Biochemist: The target is a cupin type-2 domain-containing protein, possibly just one domain of it: MAVIKAADAPRFELPGIEFTGLAAPSRGSGGLCTWRISVAPGVDSAPHTLDEDEVFMVTAGALRVTPDGEELSAGDAVVVLAGDPIAVRNAGSEPATAYIAIRAGFTPKMADGTAVDTPPWAR

The starting binder is a nanobody: QLQLVESGGGLVQAGGSMRLSCAASGTIYFYIMGWHRQAPGKQRELVAKIVSGKTFYDDSVKGRFTISRDNTKNTVYLQMNSLKVEDTAVYYCAARLLWFFIKDYWGQGTQVTVSS

Predicted complex (target, then binder):
Amino acid sequence: MAVIKAADAPRFELPGIEFTGLAAPSRGSGGLCTWRISVAPGVDSAPHTLDEDEVFMVTAGALRVTPDGEELSAGDAVVVLAGDPIAVRNAGSEPATAYIAIRAGFTPKMADGTAVDTPPWAR
Amino acid sequence: QLQLVESGGGLVQAGGSMRLSCAASGTIYFYIMGWHRQAPGKQRELVAKIVSGKTFYDDSVKGRFTISRDNTKNTVYLQMNSLKVEDTAVYYCAARLLWFFIKDYWGQGTQVTVSS
């Protein structure tokens, strides 16, 4: 059993997006990665893909997570299938938050098709 | 805003070696990291870049220059060997964010001067 306390969790930032690493292989989860994101108002990201299915669970605000997807509210979840584009957008005036779950060992592919290593919060 | 600070430049004799460093203010994982250079009177040109373990080099520097990164120190390096007078330029560190936004960040540059 491994407990990950939010206060001790590693944090990572992009402009307008914060990641808080939760479950990961380095923190006692061999099969699953989870993290939290906080997405600032006005963020409208370029698309990327993952090679595993990714679940977004929205907990606050409103968030679109796929280029053609509907806007999600607190309590909603979506599964983005492996190979399908992810593009986060917060068109609201408040931060949007979501929890993510995905199989460990996944690799992202950037907008230009470049594959990158597993994110540091998921290792 | 990601900030990049180059160091390690200076004067070196032809045939010599020099190592440039680029310290980033945040996690470099999210970026394609690279080195560009601008010689007097010329346009800025790509020298080397590194993305997810893959490296790419301009033909003029292949076999002589090596780009590397240390993700724990958020630092990118350019090892320059067998330096030539034509390598004289201001060297700039660059970071390209492609994950969520298409945005480039640049350092202020460090001068490399190769004397014969």

With each chain numbered sequentially, rather than by an antibody scheme, where does it sit?

Structural biologist: On a largely nonpolar site made of strands and loops. In CDR1, binder Y29 lies along target T118 to W121, and binder F30 meets target F12, L14, F19 and W121. CDR2 touches target T114, V116 and D117, while W99 and F100 of CDR3 both contact target H48. All the structures and binding effects here are computed predictions, not measurements.

Biochemist: Say we engineer F30I+Y105F into the binder. Gain, loss, or no real change in binding?

Structural biologist: A predicted loss. Binder I30 keeps target L14 and W121 and adds P120, but gives up F12 and F19. Its neighbour Y29 loses a hydrogen bond to the target D117 backbone. In CDR3, Y105 only grazes target P15 and F105 has no stable partner, so I suspect position 30, though the two changes aren't separated.

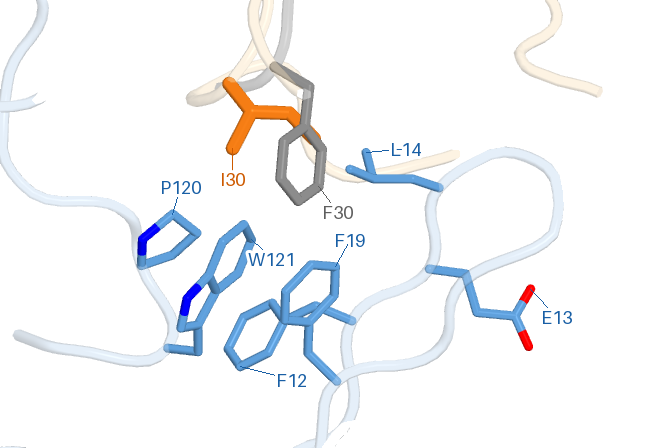
F30I, with the old side chain gray, the new one orange, and target residues including F12, L14, F19 and W121 blue. Dashes in these pictures mark polar contacts in a single prediction; some don't hold up in repeat predictions, and the text doesn't count them.

Biochemist: Is binding impaired by Y29D+F100M?

Structural biologist: Yes, it's predicted to be impaired. The mutant can't be placed reliably, so its contacts are unknown. It removes two well-packed rings: binder Y29 from the target loop around P119, and binder F100 from among target L14, I17, F19, S45, H48 and V88.

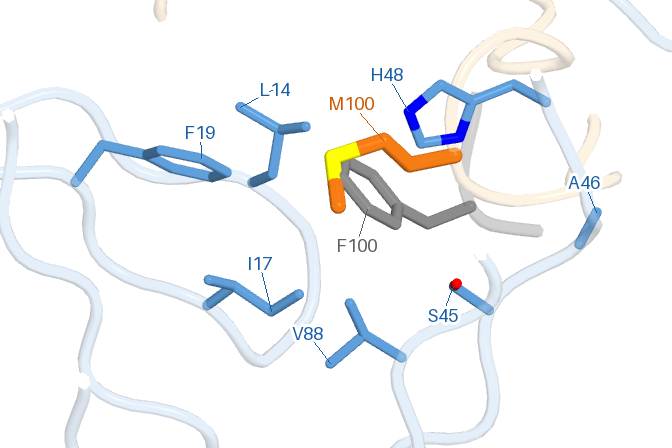
F100M beside target L14, I17, F19, H48 and V88.

Biochemist: Is binding lost with Y29L+F30W?

Structural biologist: Yes, modelled binding declines, and the starting design stays. Again there's no dependable pose. Leucine removes the ring lying against target P119 and P120, and tryptophan may be too bulky beside target F12 and W121, but that is conjecture.

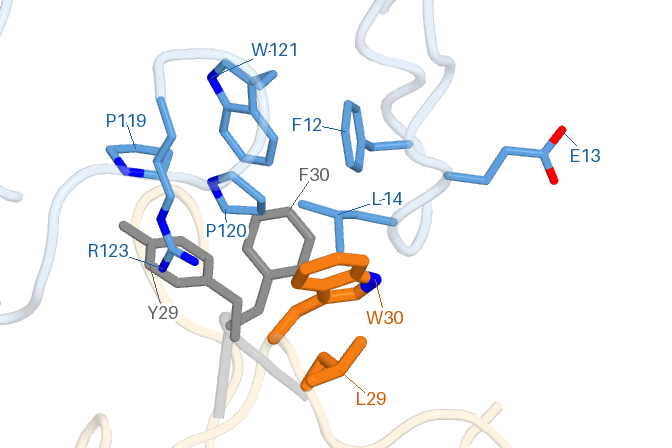
Y29L+F30W near target F12, L14, P120 and W121.

Biochemist: Does the W99Y+F100M+F101K mutant weaken or strengthen the association?

Structural biologist: It's predicted to strengthen it, and becomes the best design so far. The pose shifts, and the backbone hydrogen bond with target A46 passes from binder position 100 to Y99. That tyrosine keeps tryptophan's contacts with target H48, P108 and M110, and exchanges V116 for L14. Binder M100 lies on target L14, P15 and I17. Where binder F101 touches target V43, K101 runs along target S45 and A46 and forms a salt bridge with D44.

Binder Y29 loses its hydrogen bond to target D117, so the CDR3 rearrangement apparently outweighs that cost. No single change can take the credit.

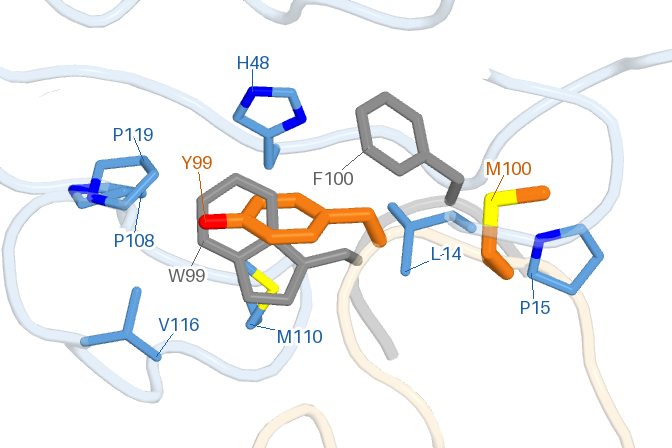
W99Y+F100M among target L14, P15, H48, P108 and M110.

Biochemist: Say we add L98I+M100Y+K101Q to that design. Gain, loss, or no real change?

Structural biologist: A large predicted loss. Binder I98 still meets target M110 and V116, but Y100 moves in among target F19, H48 and V88, much like the original phenylalanine. Neutral Q101 loses the salt bridge to target D44 and takes over the target A46 backbone bond from binder Y99. The new CDR3 arrangement seems to come undone.

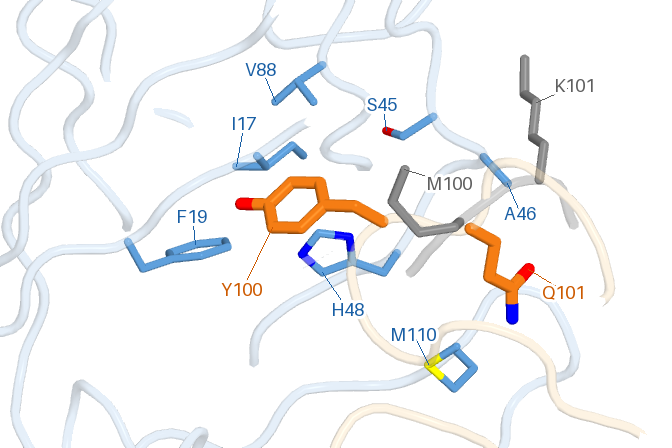
M100Y+K101Q with target F19, A46, H48, V88 and M110.

Biochemist: Is binding impaired by S52D+Y99H?

Structural biologist: Yes, severely in the prediction, with no trustworthy structure. Binder S52 touches target D117, so aspartate there could be repelled. Histidine is smaller and more polar than binder Y99, and may cover target L14, P108 and M110 less well.

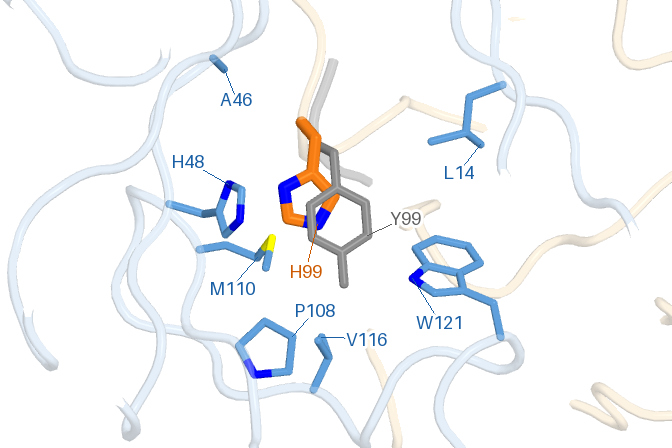
Y99H beside target L14, A46, H48, P108 and M110.

Biochemist: Is binding lost with S52K+R96Y+L98Y?

Structural biologist: Yes, computed binding declines sharply, and the placement is uncertain. Binder R96 in CDR3 has a salt bridge to target D112 that tyrosine cannot make. The bigger side chains might also crowd the target, position 52 at its D117 and position 98 at its M110 and V116.

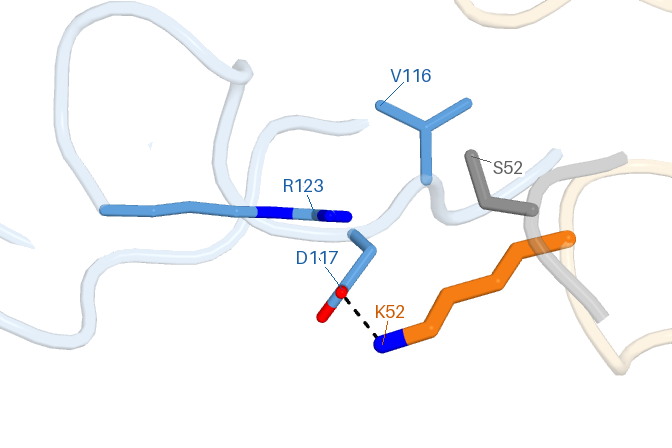
S52K near target V116, D117 and R123.

Biochemist: Does Y29D+K54S+L98I weaken or strengthen the association?

Structural biologist: It's expected to do neither, and isn't carried forward. Binder position 29 loses its contact with target P120 and its hydrogen bond to R123. In CDR2, S54 lacks lysine's salt bridge to target D117, while binder I98 keeps target M110 but not V116. Those lost contacts look dispensable in this pose.

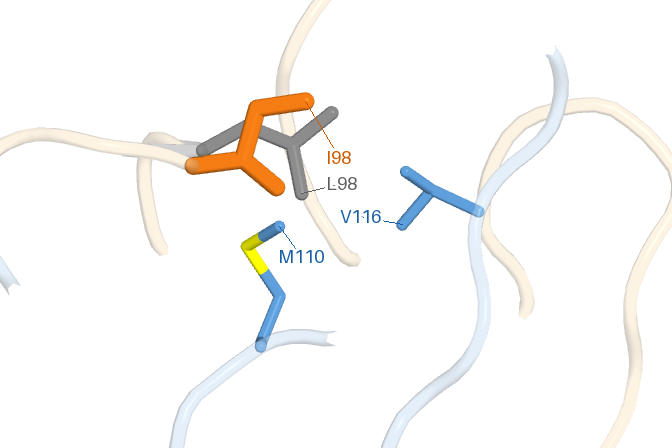
L98I beside target M110 and V116.

Biochemist: Suppose we introduce I32D+L97I. Gain, loss, or no real change?

Structural biologist: A modelled loss. Either residue at binder position 97 touches target L14 and P15, and position 32 in CDR1 loses only a glancing contact with target T114. Binder M100 lets go of target I17, yet CDR2 gains contacts, so the interface offers no clear explanation.

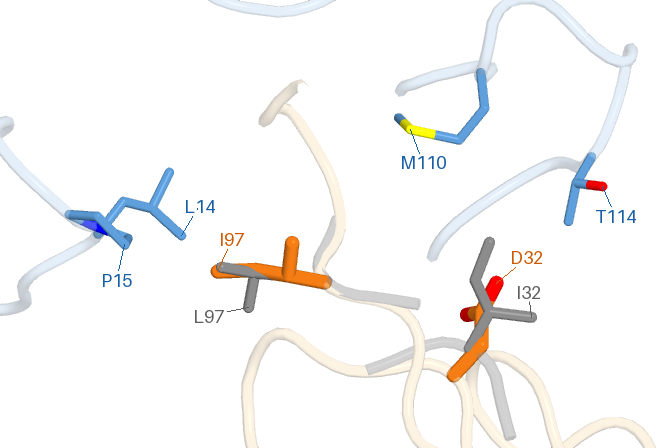
I32D+L97I with target L14, P15, M110 and T114.

Biochemist: Is binding impaired by K54S+F56N+L98I?

Structural biologist: No, it's predicted to be preserved, and the best design so far stands. Binder position 54 again loses its bridge to target D117, and position 98 its contact with target V116, at no evident net cost. Neither F56 nor N56 in CDR2 engages the target consistently.

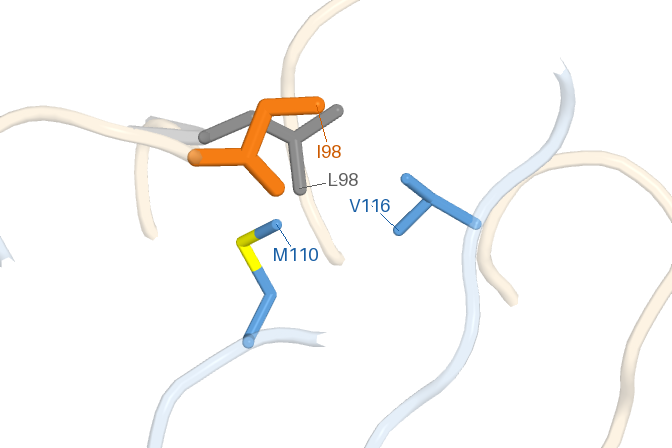
L98I next to target M110 and V116.

Biochemist: Is binding lost with Y29K+R96G+Y99N?

Structural biologist: Yes, predicted binding falls steeply. Without a reliable pose, I can only infer why. Lysine may put positive charge near target R123, glycine can't bridge to target D112, and asparagine lacks the ring that binder Y99 lays against target H48, P108 and M110.

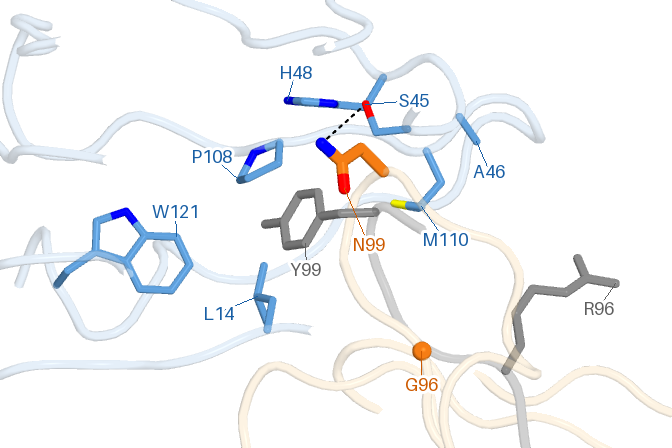
R96G+Y99N with target L14, A46, H48, P108 and M110.

Biochemist: Does Y29E+K103D weaken or strengthen the association?

Structural biologist: It strengthens it in the prediction, and both changes are kept. The contacts don't show why: binder E29 merely brushes target P120 and lacks tyrosine's hydrogen bond to R123, while position 103 in CDR3 has no stable partner before or after. Added negative charge might suit the surroundings of target R123.

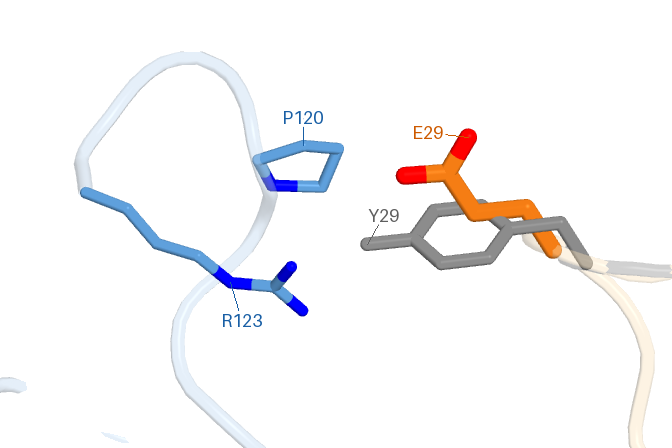
Y29E beside target P120 and R123.

Biochemist: Say we engineer in F30L+F56N. Gain, loss, or no real change?

Structural biologist: A predicted gain, making this the best design so far. Binder L30 releases target F12 but holds L14, P120 and W121, and binder E29 now forms a salt bridge with target R123. Perhaps the smaller leucine lets CDR1 settle, though F56N could contribute too. In the preceding design, binder F56, I32 and K49 contact target T114, and K49 bridges to target D112. All of those contacts go.

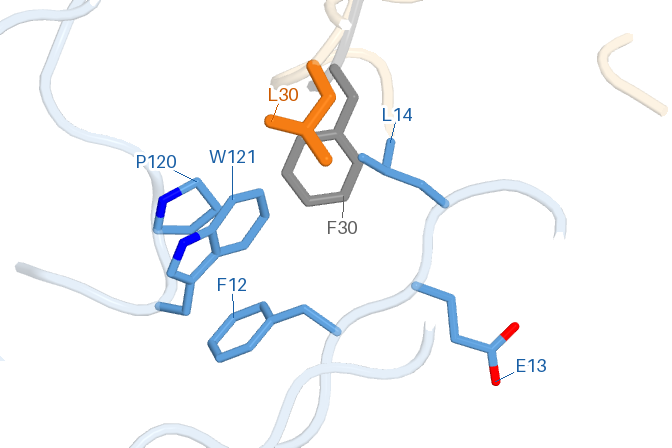
F30L among target F12, L14, P120 and W121.

Biochemist: Is binding impaired by S52N+Y99F+M100L?

Structural biologist: Yes, it's computed to be badly impaired. Binder F99 keeps tyrosine's contacts, which points toward the other changes without clearing it. Binder N52 loses serine's hydrogen bond to the target D117 backbone. Branched L100 touches target P15 and S45 but misses L14 and I17, which flexible methionine reaches.

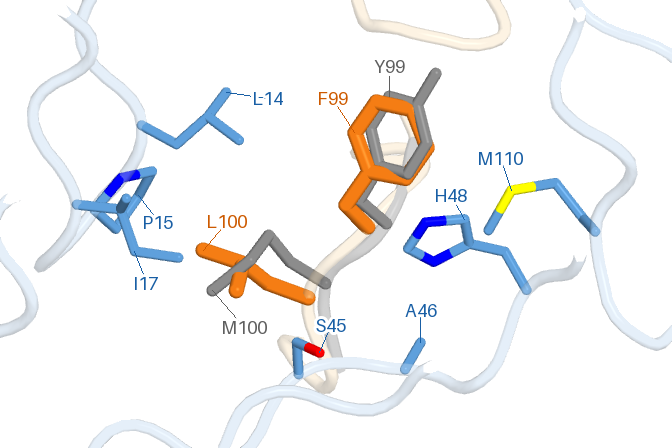
Y99F+M100L with target L14, P15, I17, S45 and H48.

Biochemist: Is binding lost with E29T+L30E+K54E?

Structural biologist: Yes, it's expected to decline. Binder T29 loses the bridge to target R123, and E30 leaves target L14 and W121, probably because a carboxylate suits that nonpolar patch poorly. Binder position 54 only skims target A115 either way. Binder K49 regains target D112 and T114, apparently without compensating.

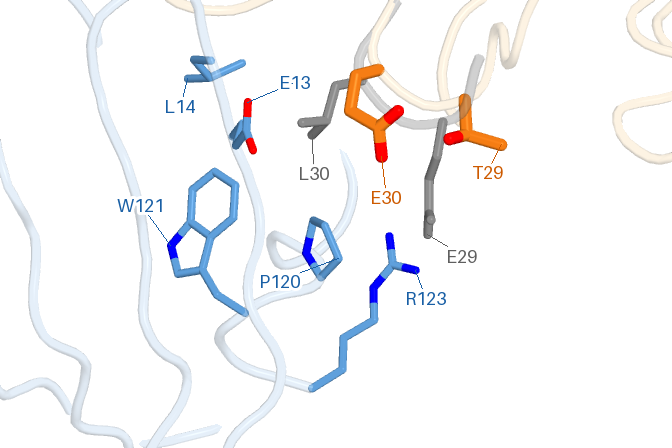
E29T+L30E near target L14, P120, W121 and R123.

Biochemist: Does L30M+K54V+M100Y weaken or strengthen the association?

Structural biologist: It's predicted to weaken it greatly. Binder M30 and V54 keep their predecessors' contacts. Binder Y100 swaps target I17 for S45 and gains a hydrogen bond to the target P15 backbone. Meanwhile, binder K101 loses its bridge to target D44, and binder S52 its bond to target D117. The ring may be disturbing the wider fit.

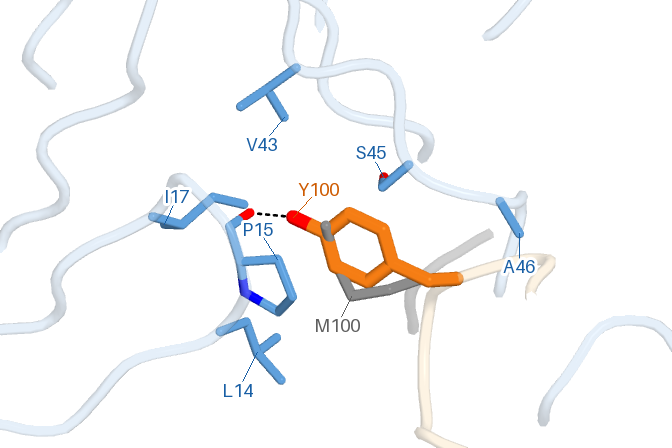
M100Y beside target L14, P15, I17 and S45.

Biochemist: Which design comes out best overall?

Structural biologist: The one carrying Y29E+F30L+F56N+W99Y+F100M+F101K+K103D. It's predicted to bind far better than the start, with a confidently modelled interface: QLQLVESGGGLVQAGGSMRLSCAASGTIELYIMGWHRQAPGKQRELVAKIVSGKTNYDDSVKGRFTISRDNTKNTVYLQMNSLKVEDTAVYYCAARLLYMKIDDYWGQGTQVTVSS

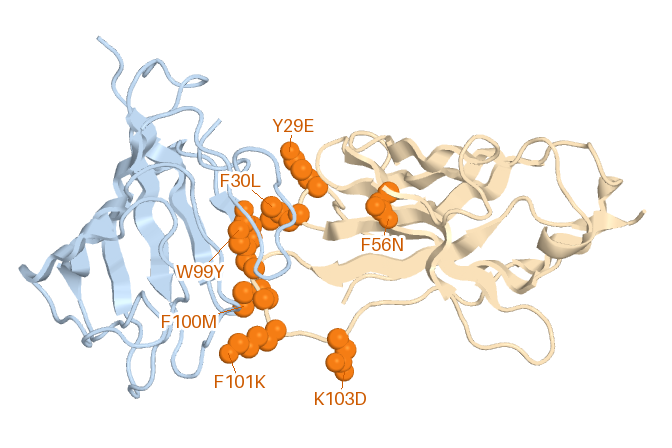
The whole final complex, with the target pale blue, the binder pale orange, and side chains that differ from the start as orange spheres.

Biochemist: So what does this target want from a binder?

Structural biologist: The predictions favor a nonpolar core with complementary charges at its edges. In CDR3, that means tyrosine at 99 against target L14, H48, P108 and M110, with its backbone bonded to target A46. Flexible methionine at 100 covers target L14, P15 and I17, and lysine at 101 pairs with target D44. Leucines at binder 97 and 98 extend the packing, with isoleucine tolerated at 98.

Elsewhere, they favor leucine at 30 against target L14, P120 and W121, glutamate at 29 facing target R123, and a small serine at 52 bonding to the target D117 backbone. Binder positions 54 and 56 seem to contribute little directly.

They disfavor mutants with smaller polar residues at binder 99, tyrosine or leucine at 100, charge at 30, larger side chains at 52, or no arginine at 96. Since every mutant combines changes, each of these preferences is an inference, and may depend on the neighbouring residues and the pose.